A surface that mixes charged side chains with small hydrophobic patches poses an awkward problem: a binder must cover the greasy parts without stranding charges away from water. Our target, an HPt domain-containing protein from Cyclobacteriaceae, offered such a site, largely helical and rich in glutamate.

The target sequence: MFKYLDREKIFHFFEEEEMVSEMLGLILATNIRELKNLKSIYDSGDYERLRKTCHKSKPTMLYLGSTYLRDELEQVERNIPEKFEDLYPPFLDKIAELEAEIGDFLREISNE

The starting antibody Fv: VH: EVKLLESGPGLVQPSQTLSLTCTVSGFSLTSYQVSWVRQPPGKGLEWIAAIWILGLEFYNSALKSRLSINRDTSKSQVFLKMNSLQTEDTAIYFCTRGSFKKGLSYWGPGTMVTVSS VL: DIQMTQSPPSLSASLGDKVTITCQASQDIVILLAWYQQKPGKAPRQLIRYIDDLDLGTPSRFSGSGSGRDFSFSISNVASEDIASYYCLQYLGPSTFGAGTKLEIK

Predicted complex (target, then binder):
């Protein structure tokens, strides 16, 4: 049982296993990588870019079936720059868990 | 039966543009990715470009400014162009079918491209 | 692009030996790591996907392991048909091969 991913919502939106696997791969290569790099953007002081990066990743959380992570990301976004350093580390831990779930789901699809 | 077959010019002069075609059969280009991989004589494998199921294009960053990949799904063909050829571009060029589910599991036999005056 | 550092560049082994090849990624590639065998004059053949899942037709004496950024490939009971070059590939987005390892039998 996944904590963040929702198999039924993902397959309802993308019906074919190859399409699902490509979508998951794209999310790993782009959105997840960007979300793991937010601290670097914060440290550069480019807060507008930081907000934009957060904003564009919210729909991805919904496509994965995680309103919880979308809402957590919104809280990070809304509190840039003042509370970012407090809110981001626990959010990053959840992203690492999501990344592991995506890997597990990819293995599950591959063995079908 | 899944098959991939590369075709290209063989011998090309420096500064010219390379055009390669990968003709595929046994699968749809709307269901699998195709990558190009090259290998200079006596050297290792170098991934250079891919086109994914939805048409997204990816390039080796060192070569990106000289490369373009596209496809004609109705003809089951994938095309690679490389501008401004140099002798270092001499290699066997392979196309291979890929997916995140299965990796790069089917390969063509490769086509040799020699860049020489 | 993600860099893949493969070692060693060459190995010499006796029949029946166990050999191990390593790859290190410059960043986490989740499970998107495969291993390839290439015999002279031939196209590469995929042996392993997802770090440790043997492809159909891969002998059980081949194995993969690792996580995160550090990965290993092993051949138990090396046979003469194993003379080849071996490559790791990360395929998270733009893909990258390791530099390769040439296996010879002494």
């Amino acid at each position: 049982m996944f904590k963040y991913l929702d198999r039924e919502k993902i397959f309802h939106f993308f019906e074919e296993e190859e399409m699902v696997s490509e979508m998951l791969g794209l999310i790993l290569a782009t959105n997840i990588r960007e979300l793991k790099n937010l601290k670097s953007i914060y440290d550069s002081g480019d807060y507008e870019r930081l907000r934009k990066t957060c904003h564009k990743s919210k729909p991805t959380m919904l496509y994965l079936g995680s309103t919880y992570l979308r809402d957590e990301l919104e809280q990070v976004e809304r509190n840039i720059p003042e509370k970012f350093e407090d809110l981001y580390p626990p959010f990053l831990d959840k992203i690492a868990e999501l990344e592991a779930e995506i890997g597990d789901f990819l293995r599950e699809i591959s063995n079908e | 039966e899944v098959k991939l077959l590369e075709s290209g010019p063989g011998l090309v002069q420096p500064s010219q543009t390379l055009s390669l075609t990968c003709t595929v059969s046994g699968f749809s280009l709307t269901s699998y990715q195709v990558s190009w991989v090259r290998q200079p004589p006596g050297k290792g494998l170098e991934w250079i470009a891919a086109i994914w199921i939805l048409g997204l294009e990816f390039y080796n960053s060192a070569l990106k400014s000289r490369l373009s990949i596209n496809r004609d799904t109705s003809k089951s063909q994938v095309f690679l162009k490389m501008n401004s050829l140099q002798t270092e571009d001499t290699a066997i060029y392979f196309c291979t079918r890929g997916s995140f589910k299965k990796g790069l599991s089917y390969w063509g036999p490769g086509t040799m491209v020699t860049v020489s005056s | 692009d993600i860099q893949m550092t493969q070692s060693p560049p060459s190995l010499s082994a006796s029949l029946g030996d166990k050999v191990t090849i390593t790859c290190q990624a410059s960043q986490d590639i989740v499970i998107l790591l495969a291993w390839y065998q290439q015999k002279p004059g031939k196209a590469p053949r995929q042996l392993i996907r997802y770090i440790d899942d043997l492809d159909l037709g891969t002998p059980s004496r081949f194995s993969g392991s690792g996580s995160g950024r550090d990965f290993s490939f092993s051949i138990s009971n090396v046979a003469s048909e194993d003379i080849a070059s071996y490559y790791c590939l990360q395929y998270l987005g733009p893909s990258t091969f390791g530099a390769g390892t040439k296996l010879e039998i002494k």

Every structure and outcome here reflected a computed view of the interface, and nothing was measured in a lab. H: and L: mark the binder's heavy and light chains, and unprefixed residues belong to the target. Numbering runs sequentially along each chain.

## Variant 1: H:I53P and L:I31N

In CDR-H2, H:Ile53 lay against Glu18, Met19 and Glu22, with a backbone hydrogen bond to Glu22. In CDR-L1, L:Ile31 touched Gly103 and Arg107. Together, these mutations were predicted to weaken binding greatly, and no reliable pose emerged. Proline lacks a backbone NH and asparagine is more polar than isoleucine, so either could have been responsible.

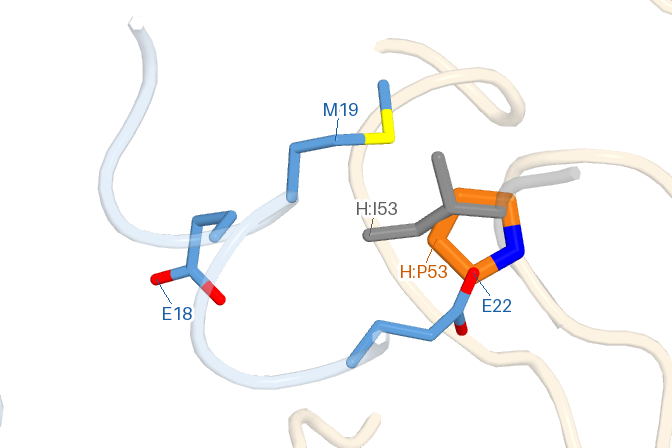
H:I53P laid onto the earlier pose, with the old side chain gray, the new one orange, and target Glu18, Met19 and Glu22 blue. The close-ups each come from a single predicted structure, whose polar contacts are dashed; a bond that most other predictions lack is treated as absent in the text.

## Variant 2: L:Y50Q

L:Tyr50, in CDR-L2, rested on Leu106, Arg107 and Ser110, hydrogen bonding to Leu106's backbone and, through its own backbone, to Arg107. Glutamine made the modelled binding much worse. The antibody could not be placed with confidence, perhaps because a flexible amide could not replace the ring's broad surface.

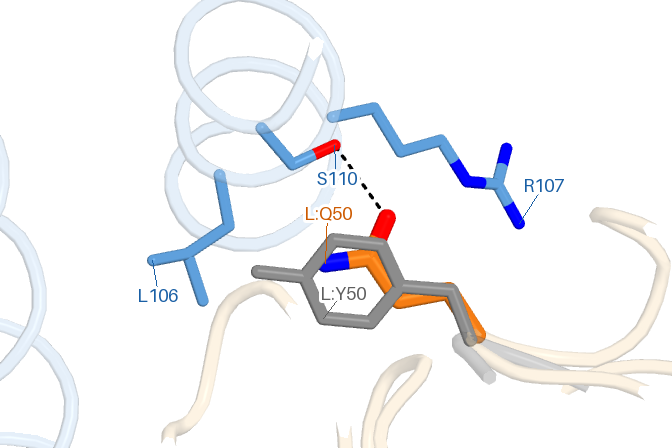
L:Y50Q beside Leu106, Arg107 and Ser110.

## Variant 3: H:I53L

This mutation changed only H:Ile53, the residue against Glu18, Met19 and Glu22. The binder bearing leucine was expected to stick less well than the starting design. Its pose was uncertain, but since the two side chains are isomers, shape probably mattered beyond hydrophobicity.

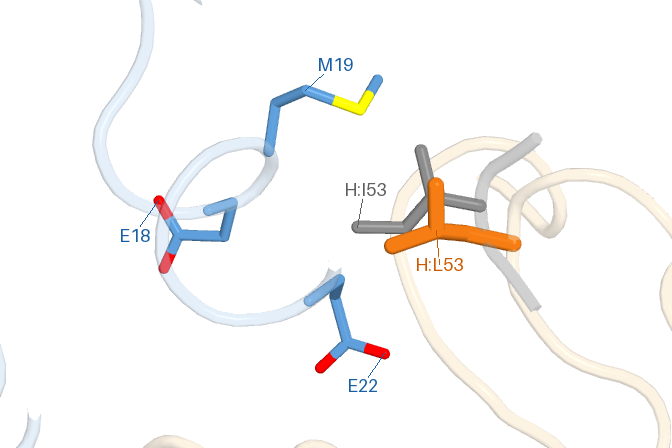
H:I53L beside Glu18, Met19 and Glu22.

## Variant 4: H:K101G

H:Lys101, in CDR-H3, formed a salt bridge with Glu17, touched Glu18, Ile109 and Ser110, and made a backbone hydrogen bond to Ser110. Glycine was predicted to weaken binding sharply and gave no dependable pose. Lost charge, lost packing and a looser loop were all plausible causes.

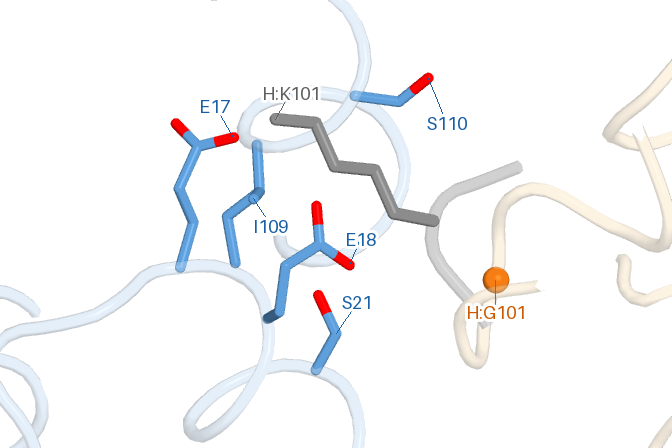
H:K101G with Glu17, Glu18, Ile109 and Ser110.

## Variant 5: L:D28W

L:Asp28, in CDR-L1, sat near Glu99, another negative charge. Tryptophan made the antibody a far poorer binder in the prediction. No trustworthy pose remained to explain why, though the bulky ring may have cost more than any relief from repulsion.

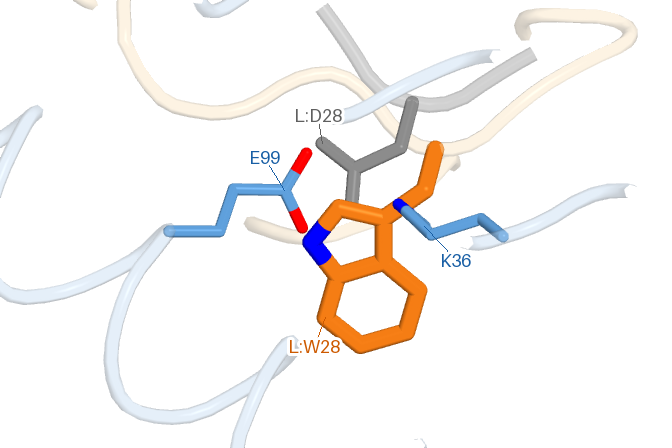
L:D28W near Lys36 and Glu99.

## Variant 6: H:F100Q

H:Phe100, in CDR-H3, covered Ser21 and Gly25. The binder bearing glutamine was predicted to stick better than the starting design and became the best design so far. H:Gln100 kept both contacts and added Glu22, although L:Tyr50 lost its hydrogen bond to Leu106. A neutral, polar side chain may have suited these serine and glutamate neighbours better.

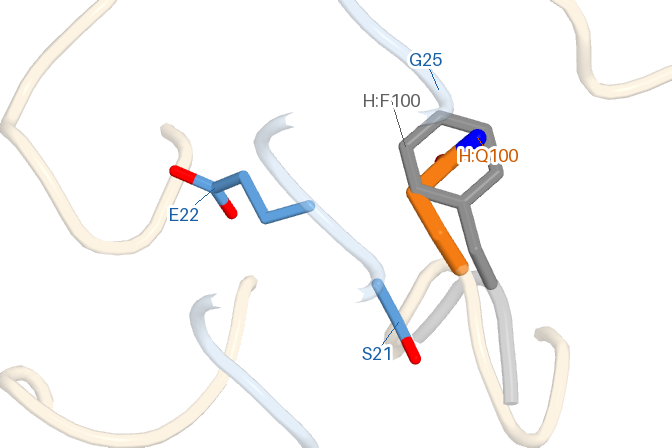
H:F100Q against Ser21, Glu22 and Gly25.

## Variant 7: H:L56I

H:Leu56, in CDR-H2, leaned on Leu26. Isoleucine was predicted to strengthen binding and was carried forward. It touched the same leucine, so the contacts did not explain the gain.

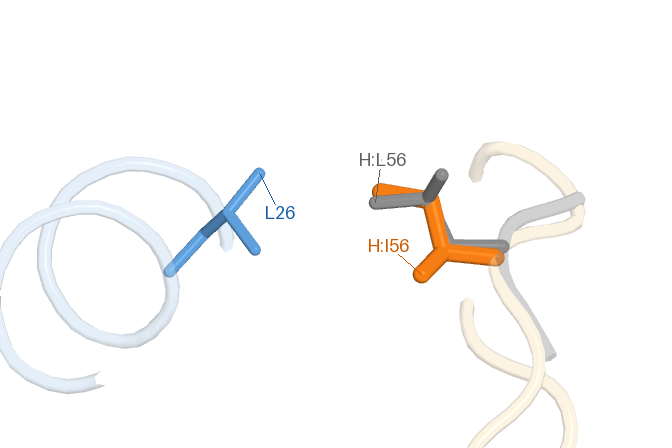
H:L56I next to Leu26.

## Variant 8: L:Y50W

L:Tyr50 still lay across Leu106, Arg107 and Ser110, keeping its backbone bond to Arg107. Tryptophan made the computed binding much worse and left the pose unresolved. With glutamine also disfavored, the position seemed to need a ring of about tyrosine's size.

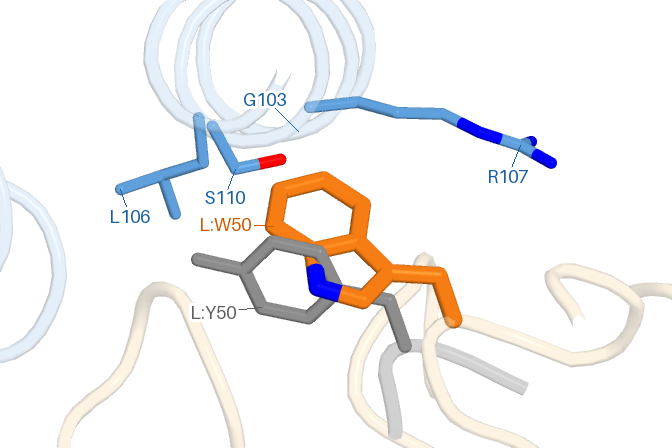
L:Y50W with Gly103, Leu106, Arg107 and Ser110.

## Variant 9: H:L54F and L:D53I

H:Leu54, in CDR-H2, touched Met19 and made a backbone hydrogen bond to Glu22, while L:Asp53, in CDR-L2, formed a salt bridge with Arg107. The binder bearing both mutations was expected to stick better than the best design so far, and both were kept.

H:Phe54 reached Met23 as well as Met19, whereas L:Ile53 only grazed Arg107 and Ser110. Other contacts shifted, with some packing on Glu18 lost. Aromatic rings pair well with methionine, a possible source of the gain, but neither mutation was tested alone.

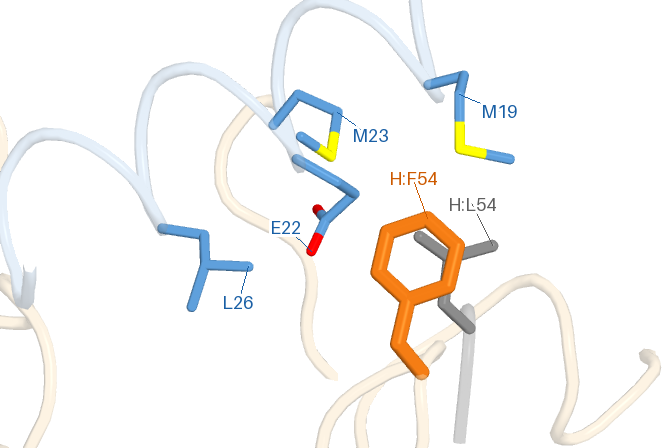
H:L54F among Met19, Glu22, Met23 and Leu26.

## Variant 10: H:Q100D and L:D52W

H:Gln100 contacted Ser21, Glu22 and Gly25, and L:Asp52, in CDR-L2, held a salt bridge with Arg107. This pair was predicted to weaken binding greatly. H:Asp100 hydrogen bonded to Gly25's backbone but put negative charge beside Glu22, while L:Trp52 met Arg107 without pairing its charge. Either electrostatic change could have hurt.

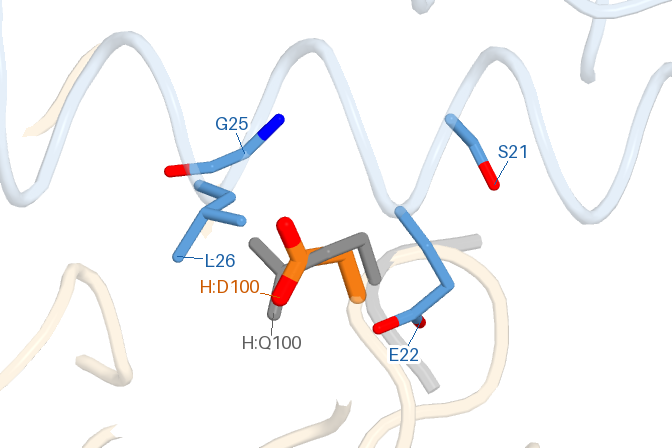
H:Q100D with Ser21, Glu22, Gly25 and Leu26.

## Variant 11: L:I53H and L:L92F

L:Ile53 brushed Arg107 and Ser110. L:Leu92, in CDR-L3, sat on Leu28 and Ala29, with a backbone hydrogen bond to Arg33. The mutations made predicted binding far worse. L:His53 hydrogen bonded to Asn111, and L:Phe92 retained the packing but not the Arg33 bond. L:Val30 also lost Leu28, possibly through crowding, though the contacts did not clearly explain so large a drop.

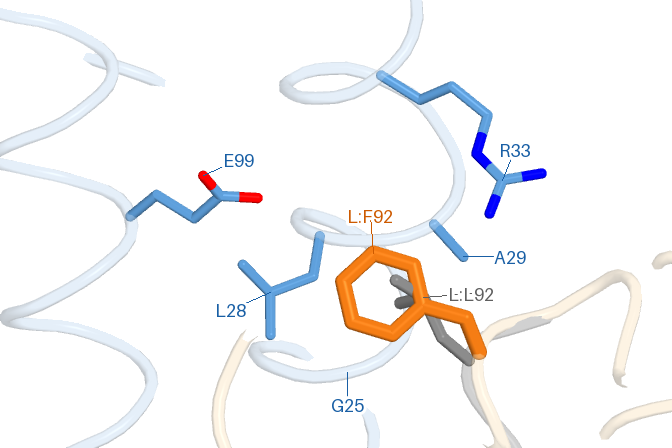
L:L92F near Leu28, Ala29 and Arg33.

## Variant 12: H:W52L and H:K102Y

H:Trp52, in CDR-H2, covered Gly25 and Leu26, and H:Lys102, in CDR-H3, formed a salt bridge with Glu18. The binder bearing this pair was predicted to hold the target better and became the best design so far.

H:Leu52 touched Glu22, while H:Tyr102 only skimmed Glu18, Ser110 and Glu112. H:Tyr32 and H:Ile53 regained Glu18, and H:Ile53 recovered its backbone bond to Glu22. The benefit may therefore have come from neighbours settling, with neither mutation's share known.

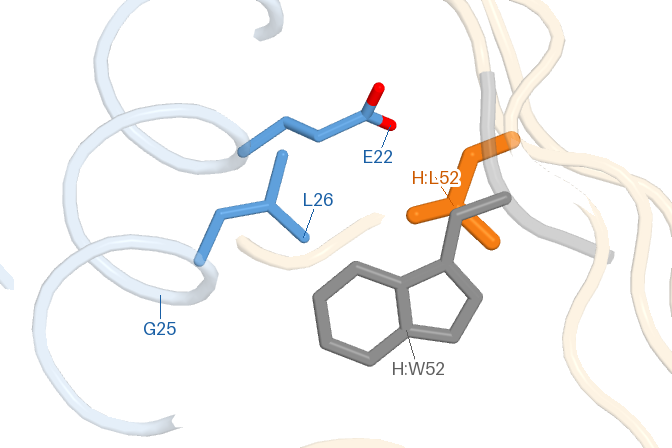
H:W52L beside Glu22, Gly25 and Leu26.

## Variant 13: H:I53H and H:F54M

H:Ile53 lay against Glu18, Met19 and Glu22, and H:Phe54 now nestled among Phe14, Met19, Glu22 and Met23. Replacing both was predicted to weaken binding. H:His53 lost Glu18, H:Met54 scarcely reached Met23, and both backbone bonds to Glu22 disappeared, suggesting a less snug loop.

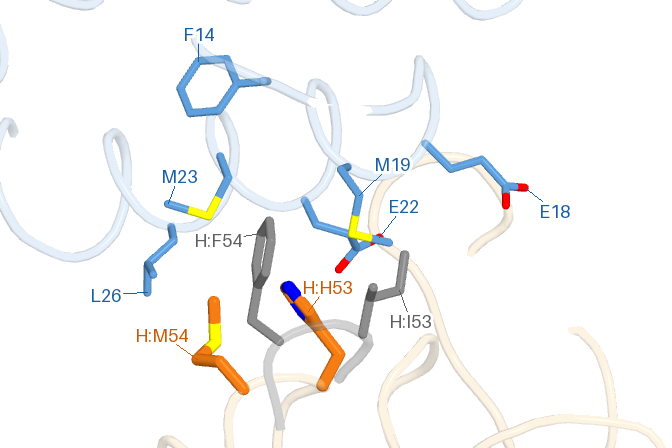
H:F54M and H:I53H with Phe14, Glu18, Met19, Glu22 and Met23.

## Variant 14: H:I53A and H:K101R

H:Ile53 had those same contacts, while H:Lys101 paired with Glu17 and touched Glu18, Ile109 and Ser110. The two mutations made modelled binding worse. H:Arg101 preserved the salt bridge and hydrogen bonded to the backbones of Ile109 and Glu112, but H:Ala53 made no lasting contact. Lost isoleucine packing was a plausible cause, although arginine's effect was not isolated.

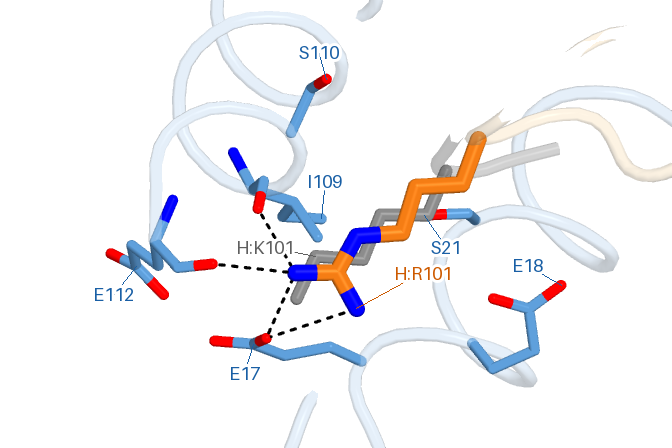
H:K101R with Glu17, Ile109, Ser110 and Glu112.

## Variant 15: L:V30I and L:L32I

In CDR-L1, L:Val30 touched Glu99, and L:Leu32 just grazed Leu28 and Leu106. The binder bearing both isoleucines was expected to stick less well than the best design so far. L:Ile30 added Leu28 and L:Ile32 stayed marginal, while the heavy chain gained some contacts and lost packing on Glu18. A shift across the interface may have outweighed the local gain.

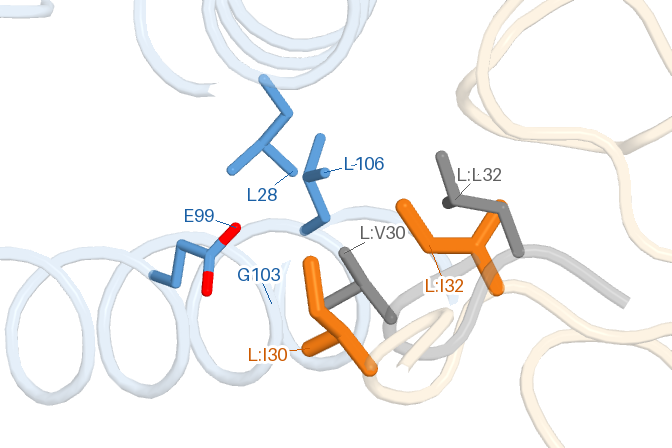
L:V30I and L:L32I near Leu28, Glu99, Gly103 and Leu106.

## What the predictions favored

The overall best design was variant 12, carrying H:W52L, H:L54F, H:L56I, H:F100Q, H:K102Y and L:D53I. It was predicted to bind far better than the start, with a confidently modelled interface.

Its sequence: VH: EVKLLESGPGLVQPSQTLSLTCTVSGFSLTSYQVSWVRQPPGKGLEWIAAILIFGIEFYNSALKSRLSINRDTSKSQVFLKMNSLQTEDTAIYFCTRGSQKYGLSYWGPGTMVTVSS VL: DIQMTQSPPSLSASLGDKVTITCQASQDIVILLAWYQQKPGKAPRQLIRYIDILDLGTPSRFSGSGSGRDFSFSISNVASEDIASYYCLQYLGPSTFGAGTKLEIK

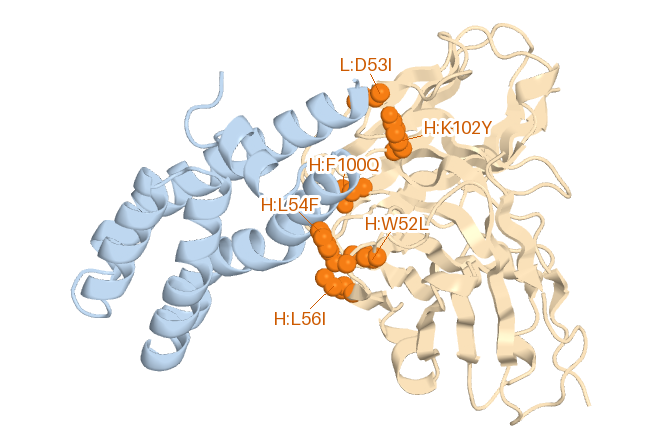
The final complex, with the target pale blue, the binder pale orange, and side chains that differ from the start as orange spheres.

On the heavy chain, the predictions favored well-shaped hydrophobic residues: isoleucine at H:53 against Met19, isoleucine at H:56 against Leu26 and, on evidence from paired mutations, phenylalanine at H:54 among Phe14 and the methionines. The acidic stretch was served by neutral glutamine at H:100, a positive charge at H:101 facing Glu17, and hydrogen bonds from H:Gln33 to Glu22 and H:Ser99 to Glu18.

On the light chain, they favored tyrosine at L:50 across Leu106, Arg107 and Ser110. Less certainly, they supported keeping aspartate at L:52 for Arg107 and leucine at L:92 over Leu28 and Ala29.

They argued against reshaping H:Ile53, removing the H:Lys101 side chain, placing tryptophan at L:28 or L:50, and probably adding negative charge beside Glu22.